# Designing a minibinder for the glycine cleavage system H protein

The target is a bacterial glycine cleavage system H protein, the small lipoyl carrier that shuttles intermediates between the enzymes that break down glycine.

Target sequence: MSDKKYSREHEWVETGADGIATIGITVHAQDALGDVVFVDLPEVGRVLAAGEVAGVVESVKAAADVYAPLSGEVTEVNEGLRNDPSLANSDPLGAGWFFRVRPSAPDEFGTLLDEPGYAEFVKSAS

The starting design is a 93-residue minibinder: GLPRRLRRKYERLVEAFERGRREYRRARREGLAPSLADVAENPRLRNPPPPIRVVREEAERLSPREREEILRYARRLRGNAAGAIVQAIELLR

Predicted structure:
Amino acid sequence: MSDKKYSREHEWVETGADGIATIGITVHAQDALGDVVFVDLPEVGRVLAAGEVAGVVESVKAAADVYAPLSGEVTEVNEGLRNDPSLANSDPLGAGWFFRVRPSAPDEFGTLLDEPGYAEFVKSAS
Amino acid sequence: GLPRRLRRKYERLVEAFERGRREYRRARREGLAPSLADVAENPRLRNPPPPIRVVREEAERLSPREREEILRYARRLRGNAAGAIVQAIELLR
Repeated sequence: MSDKKYSREHEWVETGADGIATIGITVHAQDALGDVVFVDLPEVGRVLAAGEVAGVVESVKAAADVYAPLSGEVTEVNEGLRNDPSLANSDPLGAGWFFRVRPSAPDEFGTLLDEPGYAEFVKSAS
Repeated sequence: GLPRRLRRKYERLVEAFERGRREYRRARREGLAPSLADVAENPRLRNPPPPIRVVREEAERLSPREREEILRYARRLRGNAAGAIVQAIELLR
């Protein structure tokens, strides 16, 4: 069972014990994108509103905006991903994470899907 | 560092990246930038030119040797522009 939560925009969120949220793209999203070649990540210190564009992911066949699933301040970006964008394909739920935020609006967690809800969402959208 | 003969060429690649980002942000404001959901649902989706394409087109103006020298230099740097330059050159190899 995953502790990850999911947006309808195919971002995942996982909150650590320190309350910091790690954000990346789902297996479904990287499969649809194809081979990821570049990520444009937010600046550390940027204050995001939920639903705001936080970055861009580019593949060999498409580019897509990555939205902030939660409001908060960016605390870290994945330099490993910036240096090796293929991590978004090979390990999207782990080493392929994009950025971290300190959440500022706890009620927003209720807007996110759990894993079974996300699986049903993906199934119904296909 | 980079030799003086390549310094201005590297700066042009950085400028191409920043221009590509500005143009993509403009397209986003016009409603033209896809989400991940858009990409997943529409296999015929056409993007506005993404920033890495702008960098790649500028990098095509360089010789293969120049690209290799710049690649070696950019790999030691951090940030979105250096990352874009690395990946744009990798796509041309």

The target's site combines hydrophobic side chains, including L33, V37, F38 and V56, with the acids E9, D40, E58 and D65 and a small-residue stretch, A62 to A64. Every verdict on binding here comes from a prediction, and the structures too are computed rather than measured.

All substitutions are in the binder. Each variant is built on and compared with the current lead, initially the starting design, and its substitutions carry forward only if it takes over that role.

## 1. Y24K/V39T

Binder Y24, in helix 1, rests on target V56, while V39, in helix 2, packs against target A32, L33 and A62. Predicted affinity falls sharply, and the model cannot place the binder reliably. Both substitutions bring polar groups to nonpolar contacts, so either could be responsible.

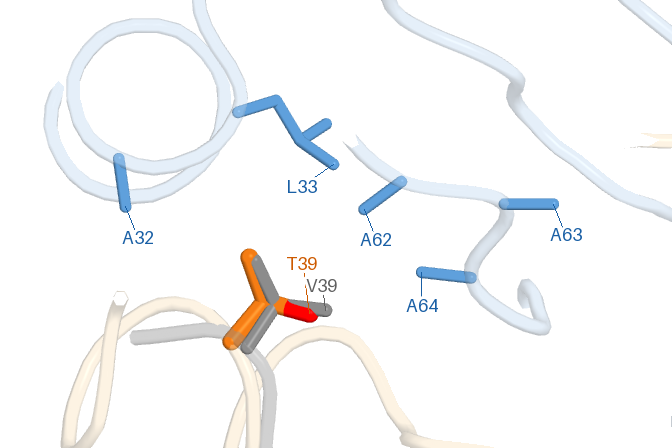
V39T beside target A32, L33 and A62 to A64, with the old side chain gray, the new one orange and target residues blue. Here and below, any dashes link polar atoms that lie close in one sampled model; a bond that most other predictions lack is treated as absent in the text.

## 2. P50N/A84L

The binder's loop residue P50 lies against target E58, and A84, in helix 5, touches target F38. Predicted affinity falls. N50 adds a hydrogen bond to E58 and L84 still meets F38, but binder I52 loses that ring. The larger leucine may displace its neighbours, though its effect is not isolated.

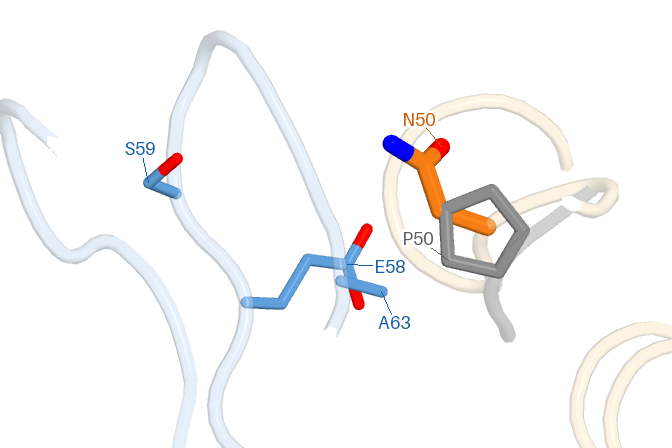
P50N with target E58, S59 and A63.

## 3. E41R/G83A

Binder E41, in helix 2, has no stable target contact, and G83, in helix 5, only grazes target F38. Predicted affinity rises, making this the current lead. A83 now packs against target R82, while R41 finds no lasting partner. Alanine may steady the helix as well as add contact, and arginine may suit the acidic target at a distance.

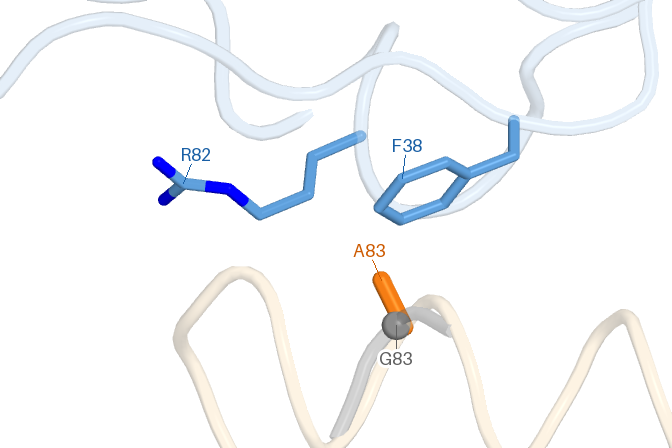
G83A with target F38 and R82.

## 4. R78A/L91Y

Binder R78, in a loop, forms a salt bridge with target E79; L91, in helix 5, brushes target V37. Predicted affinity is essentially unchanged, so the current lead stays. A78 hardly reaches E79, and Y91 makes no persistent contact. The salt bridge appears dispensable, as exposed ion pairs often are.

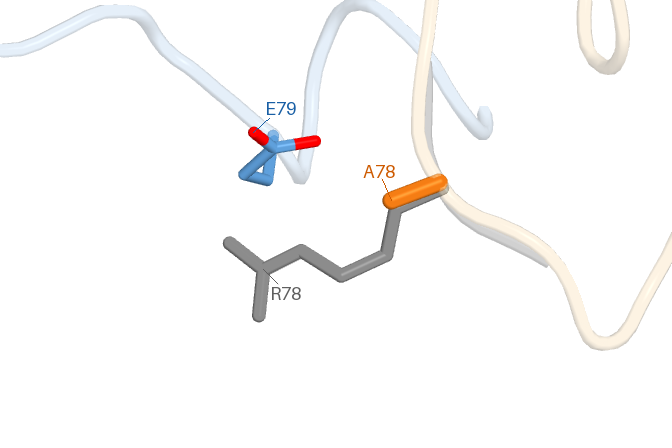
R78A with target E79.

## 5. V39A/N47P

Binder V39 sits against target A32, L33 and A62. The loop residue N47 touches target A62 and A63 and hydrogen-bonds to the A63 backbone. The result is a steep fall in predicted affinity. A39 only skims L33, and P47 keeps A62 but loses the hydrogen bond. Lost packing and a lost polar anchor could both contribute.

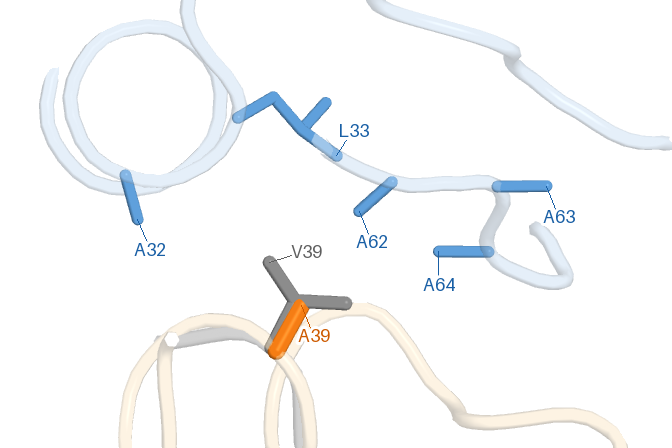
V39A with target A32, L33 and A62 to A64.

## 6. Y24T/L91R

Binder Y24 covers target V56, and L91 lightly touches target V37. Predicted affinity drops a long way. R91 packs on V37, but T24 scarcely reaches V56. Since position 91 accepted a substitution in variant 4, the missing aromatic ring is the likelier cause, although arginine may be less welcome there than tyrosine.

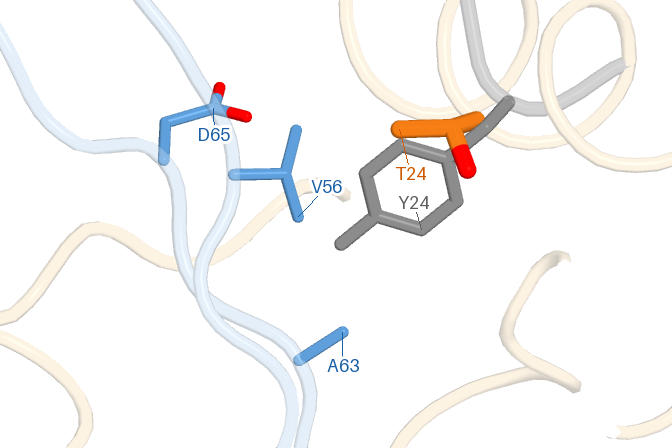
Y24T with target V56, A63 and D65.

## 7. N47L/I52Y

Binder N47 hydrogen-bonds to the backbone of target A63, and I52, in helix 3, packs against target F38 and E58. Here predicted affinity falls heavily. Y52 keeps both partners and adds target V37, while L47 touches only target A62. Leucine has no side-chain group for hydrogen bonding, which may outweigh the extra packing; tyrosine may also be too bulky.

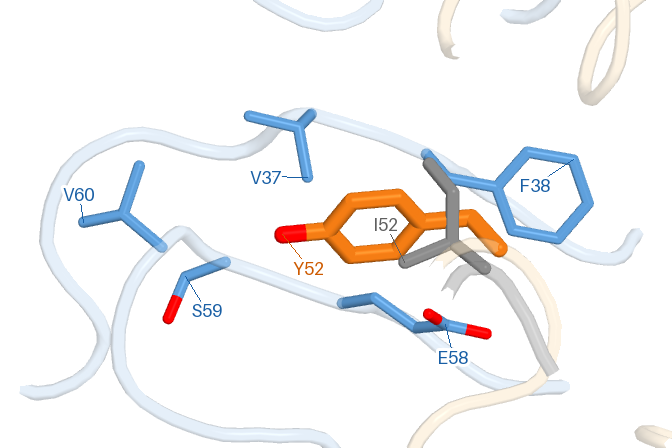
I52Y with target V37, F38 and E58 to V60.

## 8. P50I/A83V

Binder P50 contacts target E58, and A83 contacts target R82. The pair lowers predicted affinity. I50 shifts to target A63 and V83 to target F38, while binder N80 stops packing on target D40 and the bridge to target E79 disappears. Valine is branched and less suited to helices than alanine, so it may unsettle this edge of the interface.

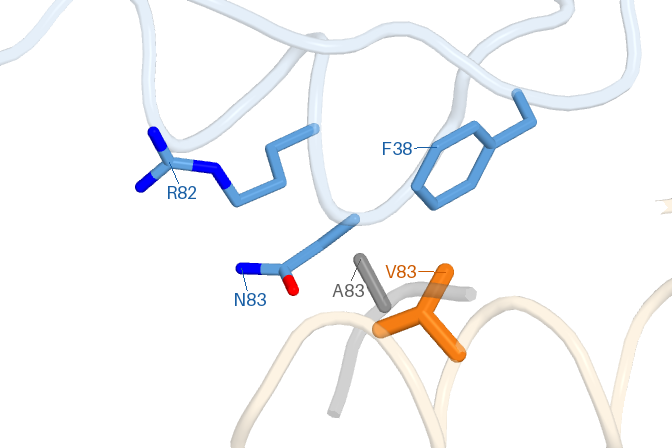
A83V with target F38, R82 and N83.

## 9. R28G/L36E

Binder R28, in helix 1, packs on target V53 and forms a salt bridge with target D65. L36, in helix 2, nestles among target H10, I25, A29, L33 and A64. Predicted affinity plunges, and no dependable binding pose emerges. Glutamate would bury a charge in a largely hydrophobic pocket, while glycine removes the bridge and probably weakens its helix.

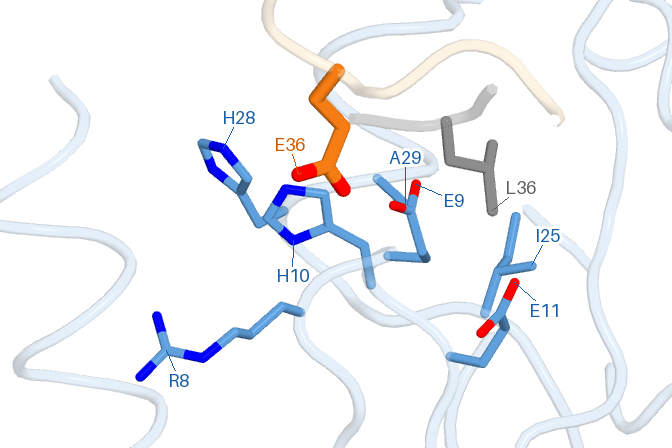
L36E laid onto the earlier design's pose, with target R8 to E11, I25, H28 and A29.

## 10. P50K/R53P

Binder P50 lies on target E58, whereas R53, in helix 3, has no regular partner. Predicted affinity rises, and this variant becomes the current lead. K50 packs on target E58 and A63 and hydrogen-bonds to the backbone of target S59 and V60; P53 just grazes E58. Binder Y24 also gains hydrogen bonds to target D65. Lysine's reach and its amino group plausibly suit those backbone carbonyls, though proline may help by shaping the start of helix 3.

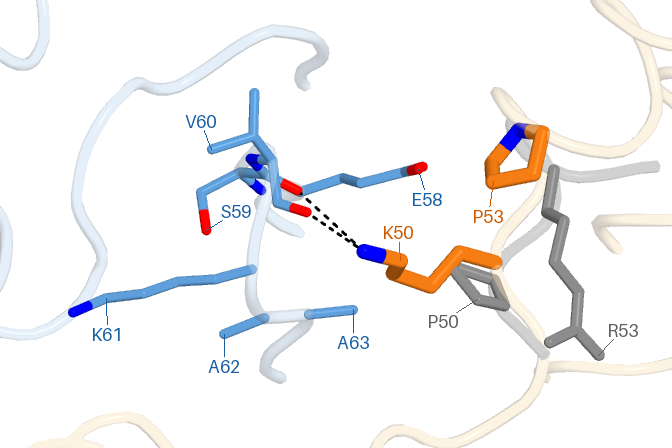
P50K and R53P with target E58 to A63.

## 11. R21H/I52H

Binder R21, in helix 1, forms a salt bridge with target D40. I52 packs on target F38 and E58, and its backbone hydrogen-bonds to E58. A large fall in predicted affinity follows. H21 still hydrogen-bonds to D40, but the bridge is gone, and H52 retains only packing on E58. Histidine, mostly uncharged yet polar, probably replaces neither arginine's charge nor isoleucine's hydrophobic surface.

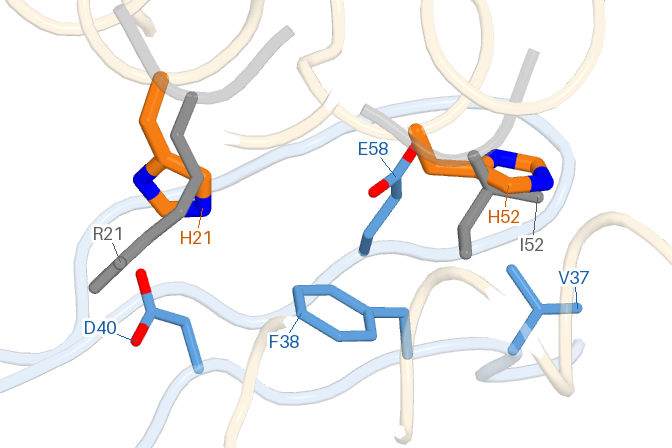
I52H and R21H with target V37, F38, D40 and E58.

## 12. L36Y/A84H

Binder L36 fills the pocket formed by target I25, A29, L33 and A64, and A84 sits against target F38. Predicted affinity falls drastically, with no trustworthy model of the complex. Both substitutions put rings where smaller side chains fitted, so crowding is a reasonable guess at either position.

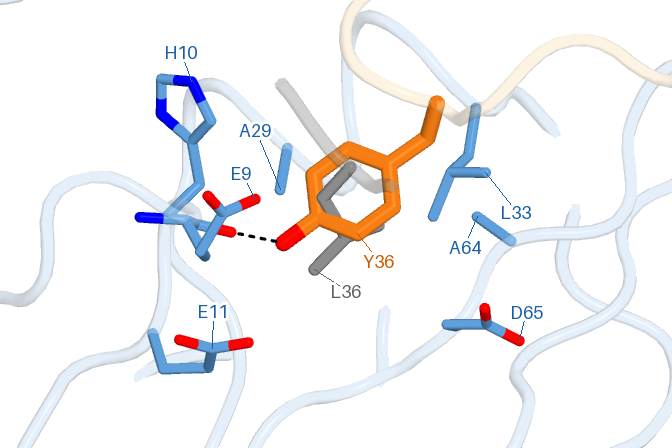
L36Y with target E9 to E11, A29, L33, A64 and D65.

## 13. S35A/L36I

The binder's loop residue S35 hydrogen-bonds to target E9 and touches target Y67, next to L36 in its pocket. Predicted affinity goes down. A35 loses both partners, I36 reaches only target A29 and L33, and binder V39 comes away from target A32 and L33. Isoleucine branches closer to the backbone than leucine and may fill the pocket less deeply, while the missing hydroxyl could add to the cost.

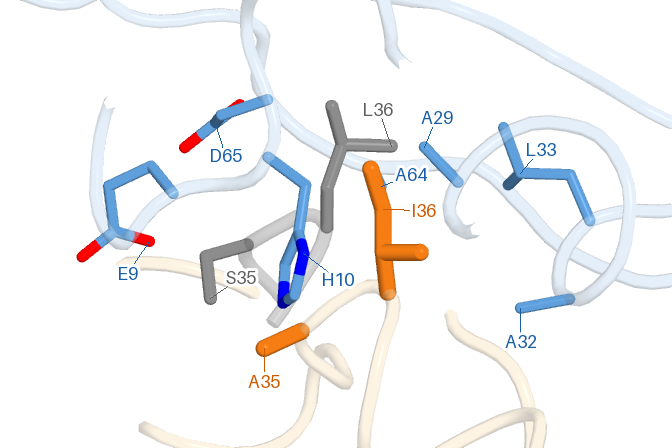
L36I and S35A with target E9, H10, A29, A32, L33, A64 and D65.

## 14. L36M/V39I

Binder L36 contacts target I25, A29, L33 and A64, and V39 contacts target A32, L33 and A62. Predicted affinity holds about level, and the current lead is kept. M36 exchanges I25 for target H10, and I39 packs on A32 and A64. Binder S35 loses its contacts, and P34 its backbone hydrogen bond to target D65. Flexible methionine seems to fill the pocket adequately, which suggests that filling it matters more than the S35 contacts.

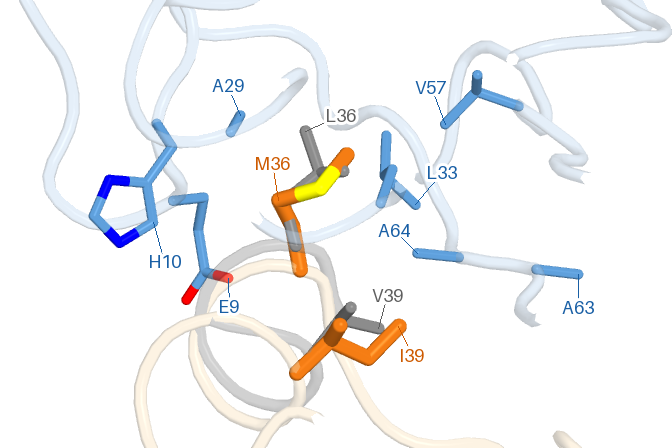
L36M and V39I with target E9, H10, A29, L33, V57, A63 and A64.

## 15. P48E/N80P

The binder's loop residue P48 barely reaches target A63. N80, in helix 5, packs on target F38 and D40 and hydrogen-bonds to target D40, R82 and the L41 backbone. Predicted affinity rises, giving a new current lead. E48 has no stable contact and P80 keeps only F38, but binder P34, A40 and P43 gain contacts with target A64, H10 and K61, respectively. The local contacts do not explain the gain; proline may favorably stiffen the start of helix 5.

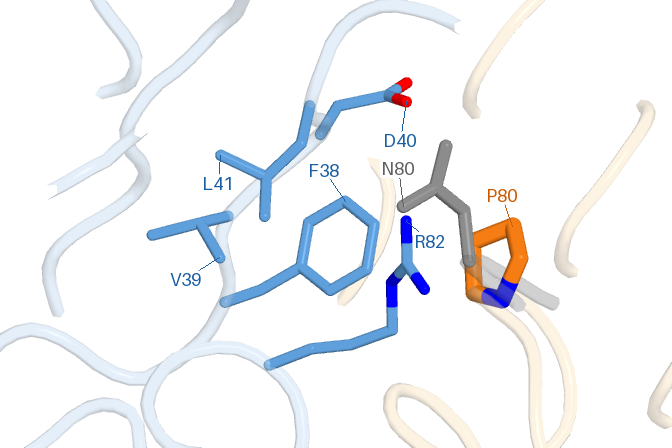
N80P with target F38 to L41 and R82.

## 16. K50P/P80N

Binder K50 now packs on target E58, A62 and A63, and P80 on target F38; both substitutions restore starting residues. Predicted affinity falls steeply. N80 recovers its hydrogen bonds, but P50 touches only E58, and binder Y24 loses its packing and backbone bond with target D65. At least one of K50 and P80 therefore seems important, and the restored hydrogen bonds do not compensate.

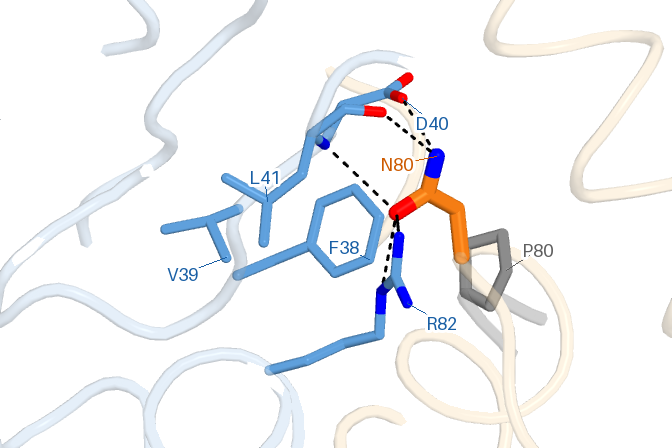
P80N with target F38 to L41 and R82.

## 17. F17I/P51Q

Binder F17, in helix 1, and P51, in helix 3, both lie against target F38. Predicted affinity ends up far lower. I17 loses touch with the target, while Q51 keeps F38 and gains a backbone hydrogen bond to target E58. Binder Y24 again loosens from target D65. Losing the aromatic pairing is a plausible cause, as is losing proline's rigidity.

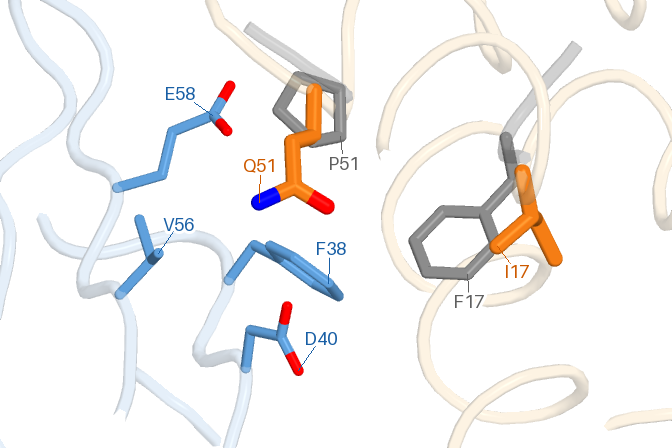
P51Q and F17I with target F38, D40, V56 and E58.

## 18. N47P/E57P

Binder N47 hydrogen-bonds to the backbone of target A63, while E57, in helix 3, makes no lasting target contact. Predicted affinity collapses, and the binder's placement becomes uncertain. Proline cannot donate a hydrogen bond at position 47, and at 57 it probably disrupts the helix, so even a residue away from the target may matter.

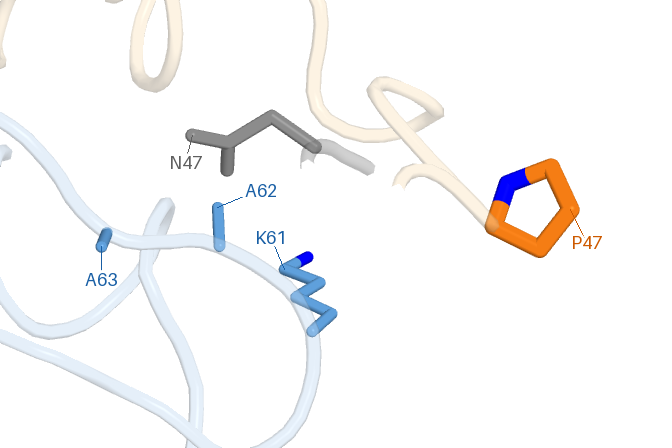
N47P laid onto the earlier design's pose, with target K61, A62 and A63.

## 19. Y24S/R28V

Binder Y24 packs on target V56, A63 and D65 and hydrogen-bonds to D65, including its backbone. R28 touches target V53 and forms a salt bridge with D65. Predicted affinity falls by a wide margin. S24 hardly touches V56, and V28 keeps its packing but cannot form the bridge. Releasing both polar holds on D65, along with the ring's packing, probably accounts for the fall.

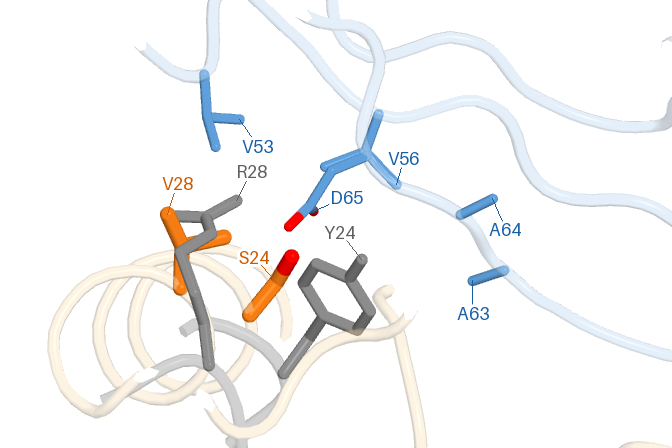
Y24S and R28V with target V53, V56, A63, A64 and D65.

## The best design

Variant 15 is the overall best, carrying E41R/P48E/P50K/R53P/N80P/G83A. Its predicted affinity is far above that of the starting design, and its interface is modelled with confidence.

Final sequence: GLPRRLRRKYERLVEAFERGRREYRRARREGLAPSLADVARNPRLRNEPKPIPVVREEAERLSPREREEILRYARRLRGPAAAAIVQAIELLR

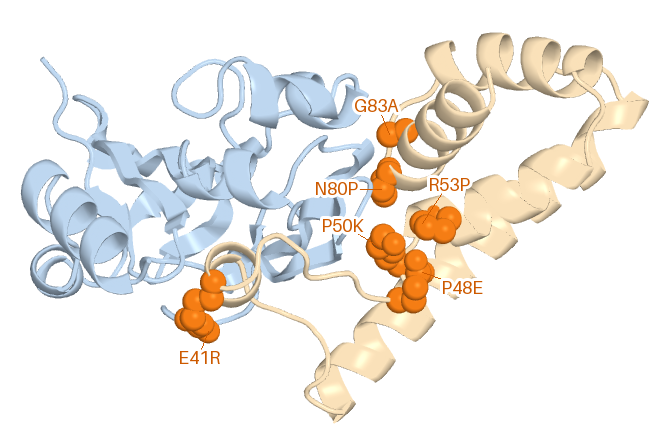
The final complex, with the target pale blue, the binder pale orange and side chains that differ from the start as orange spheres.

## What this target wants from a binder

Substitutions came in pairs, so preferences at single positions are inferences. The predictions favor leucine or methionine at binder position 36, in the pocket around target A29, L33 and A64, with valine or isoleucine beside it at 39. They favor binder F17, P51, I52, P80 and a small A84 around target F38, and alanine at 83 against target R82.

Among polar contacts, the predictions favor binder Y24 and R28 on target D65, with the tyrosine ring covering target V56. They also favor binder R21 opposite target D40, N47 bonded to the target's A63 backbone, and a long, positive K50 near target E58. Binder positions 78 and 91 appear more forgiving.

The predictions argue against charge or a ring at binder position 36, smaller or polar residues at 39, bulk at 84, loss of the ring at 17 or 24, and proline at 47 or within a helix. Extra hydrogen bonds alone do not reliably raise predicted affinity; well-fitted packing on a steady backbone appears to matter at least as much.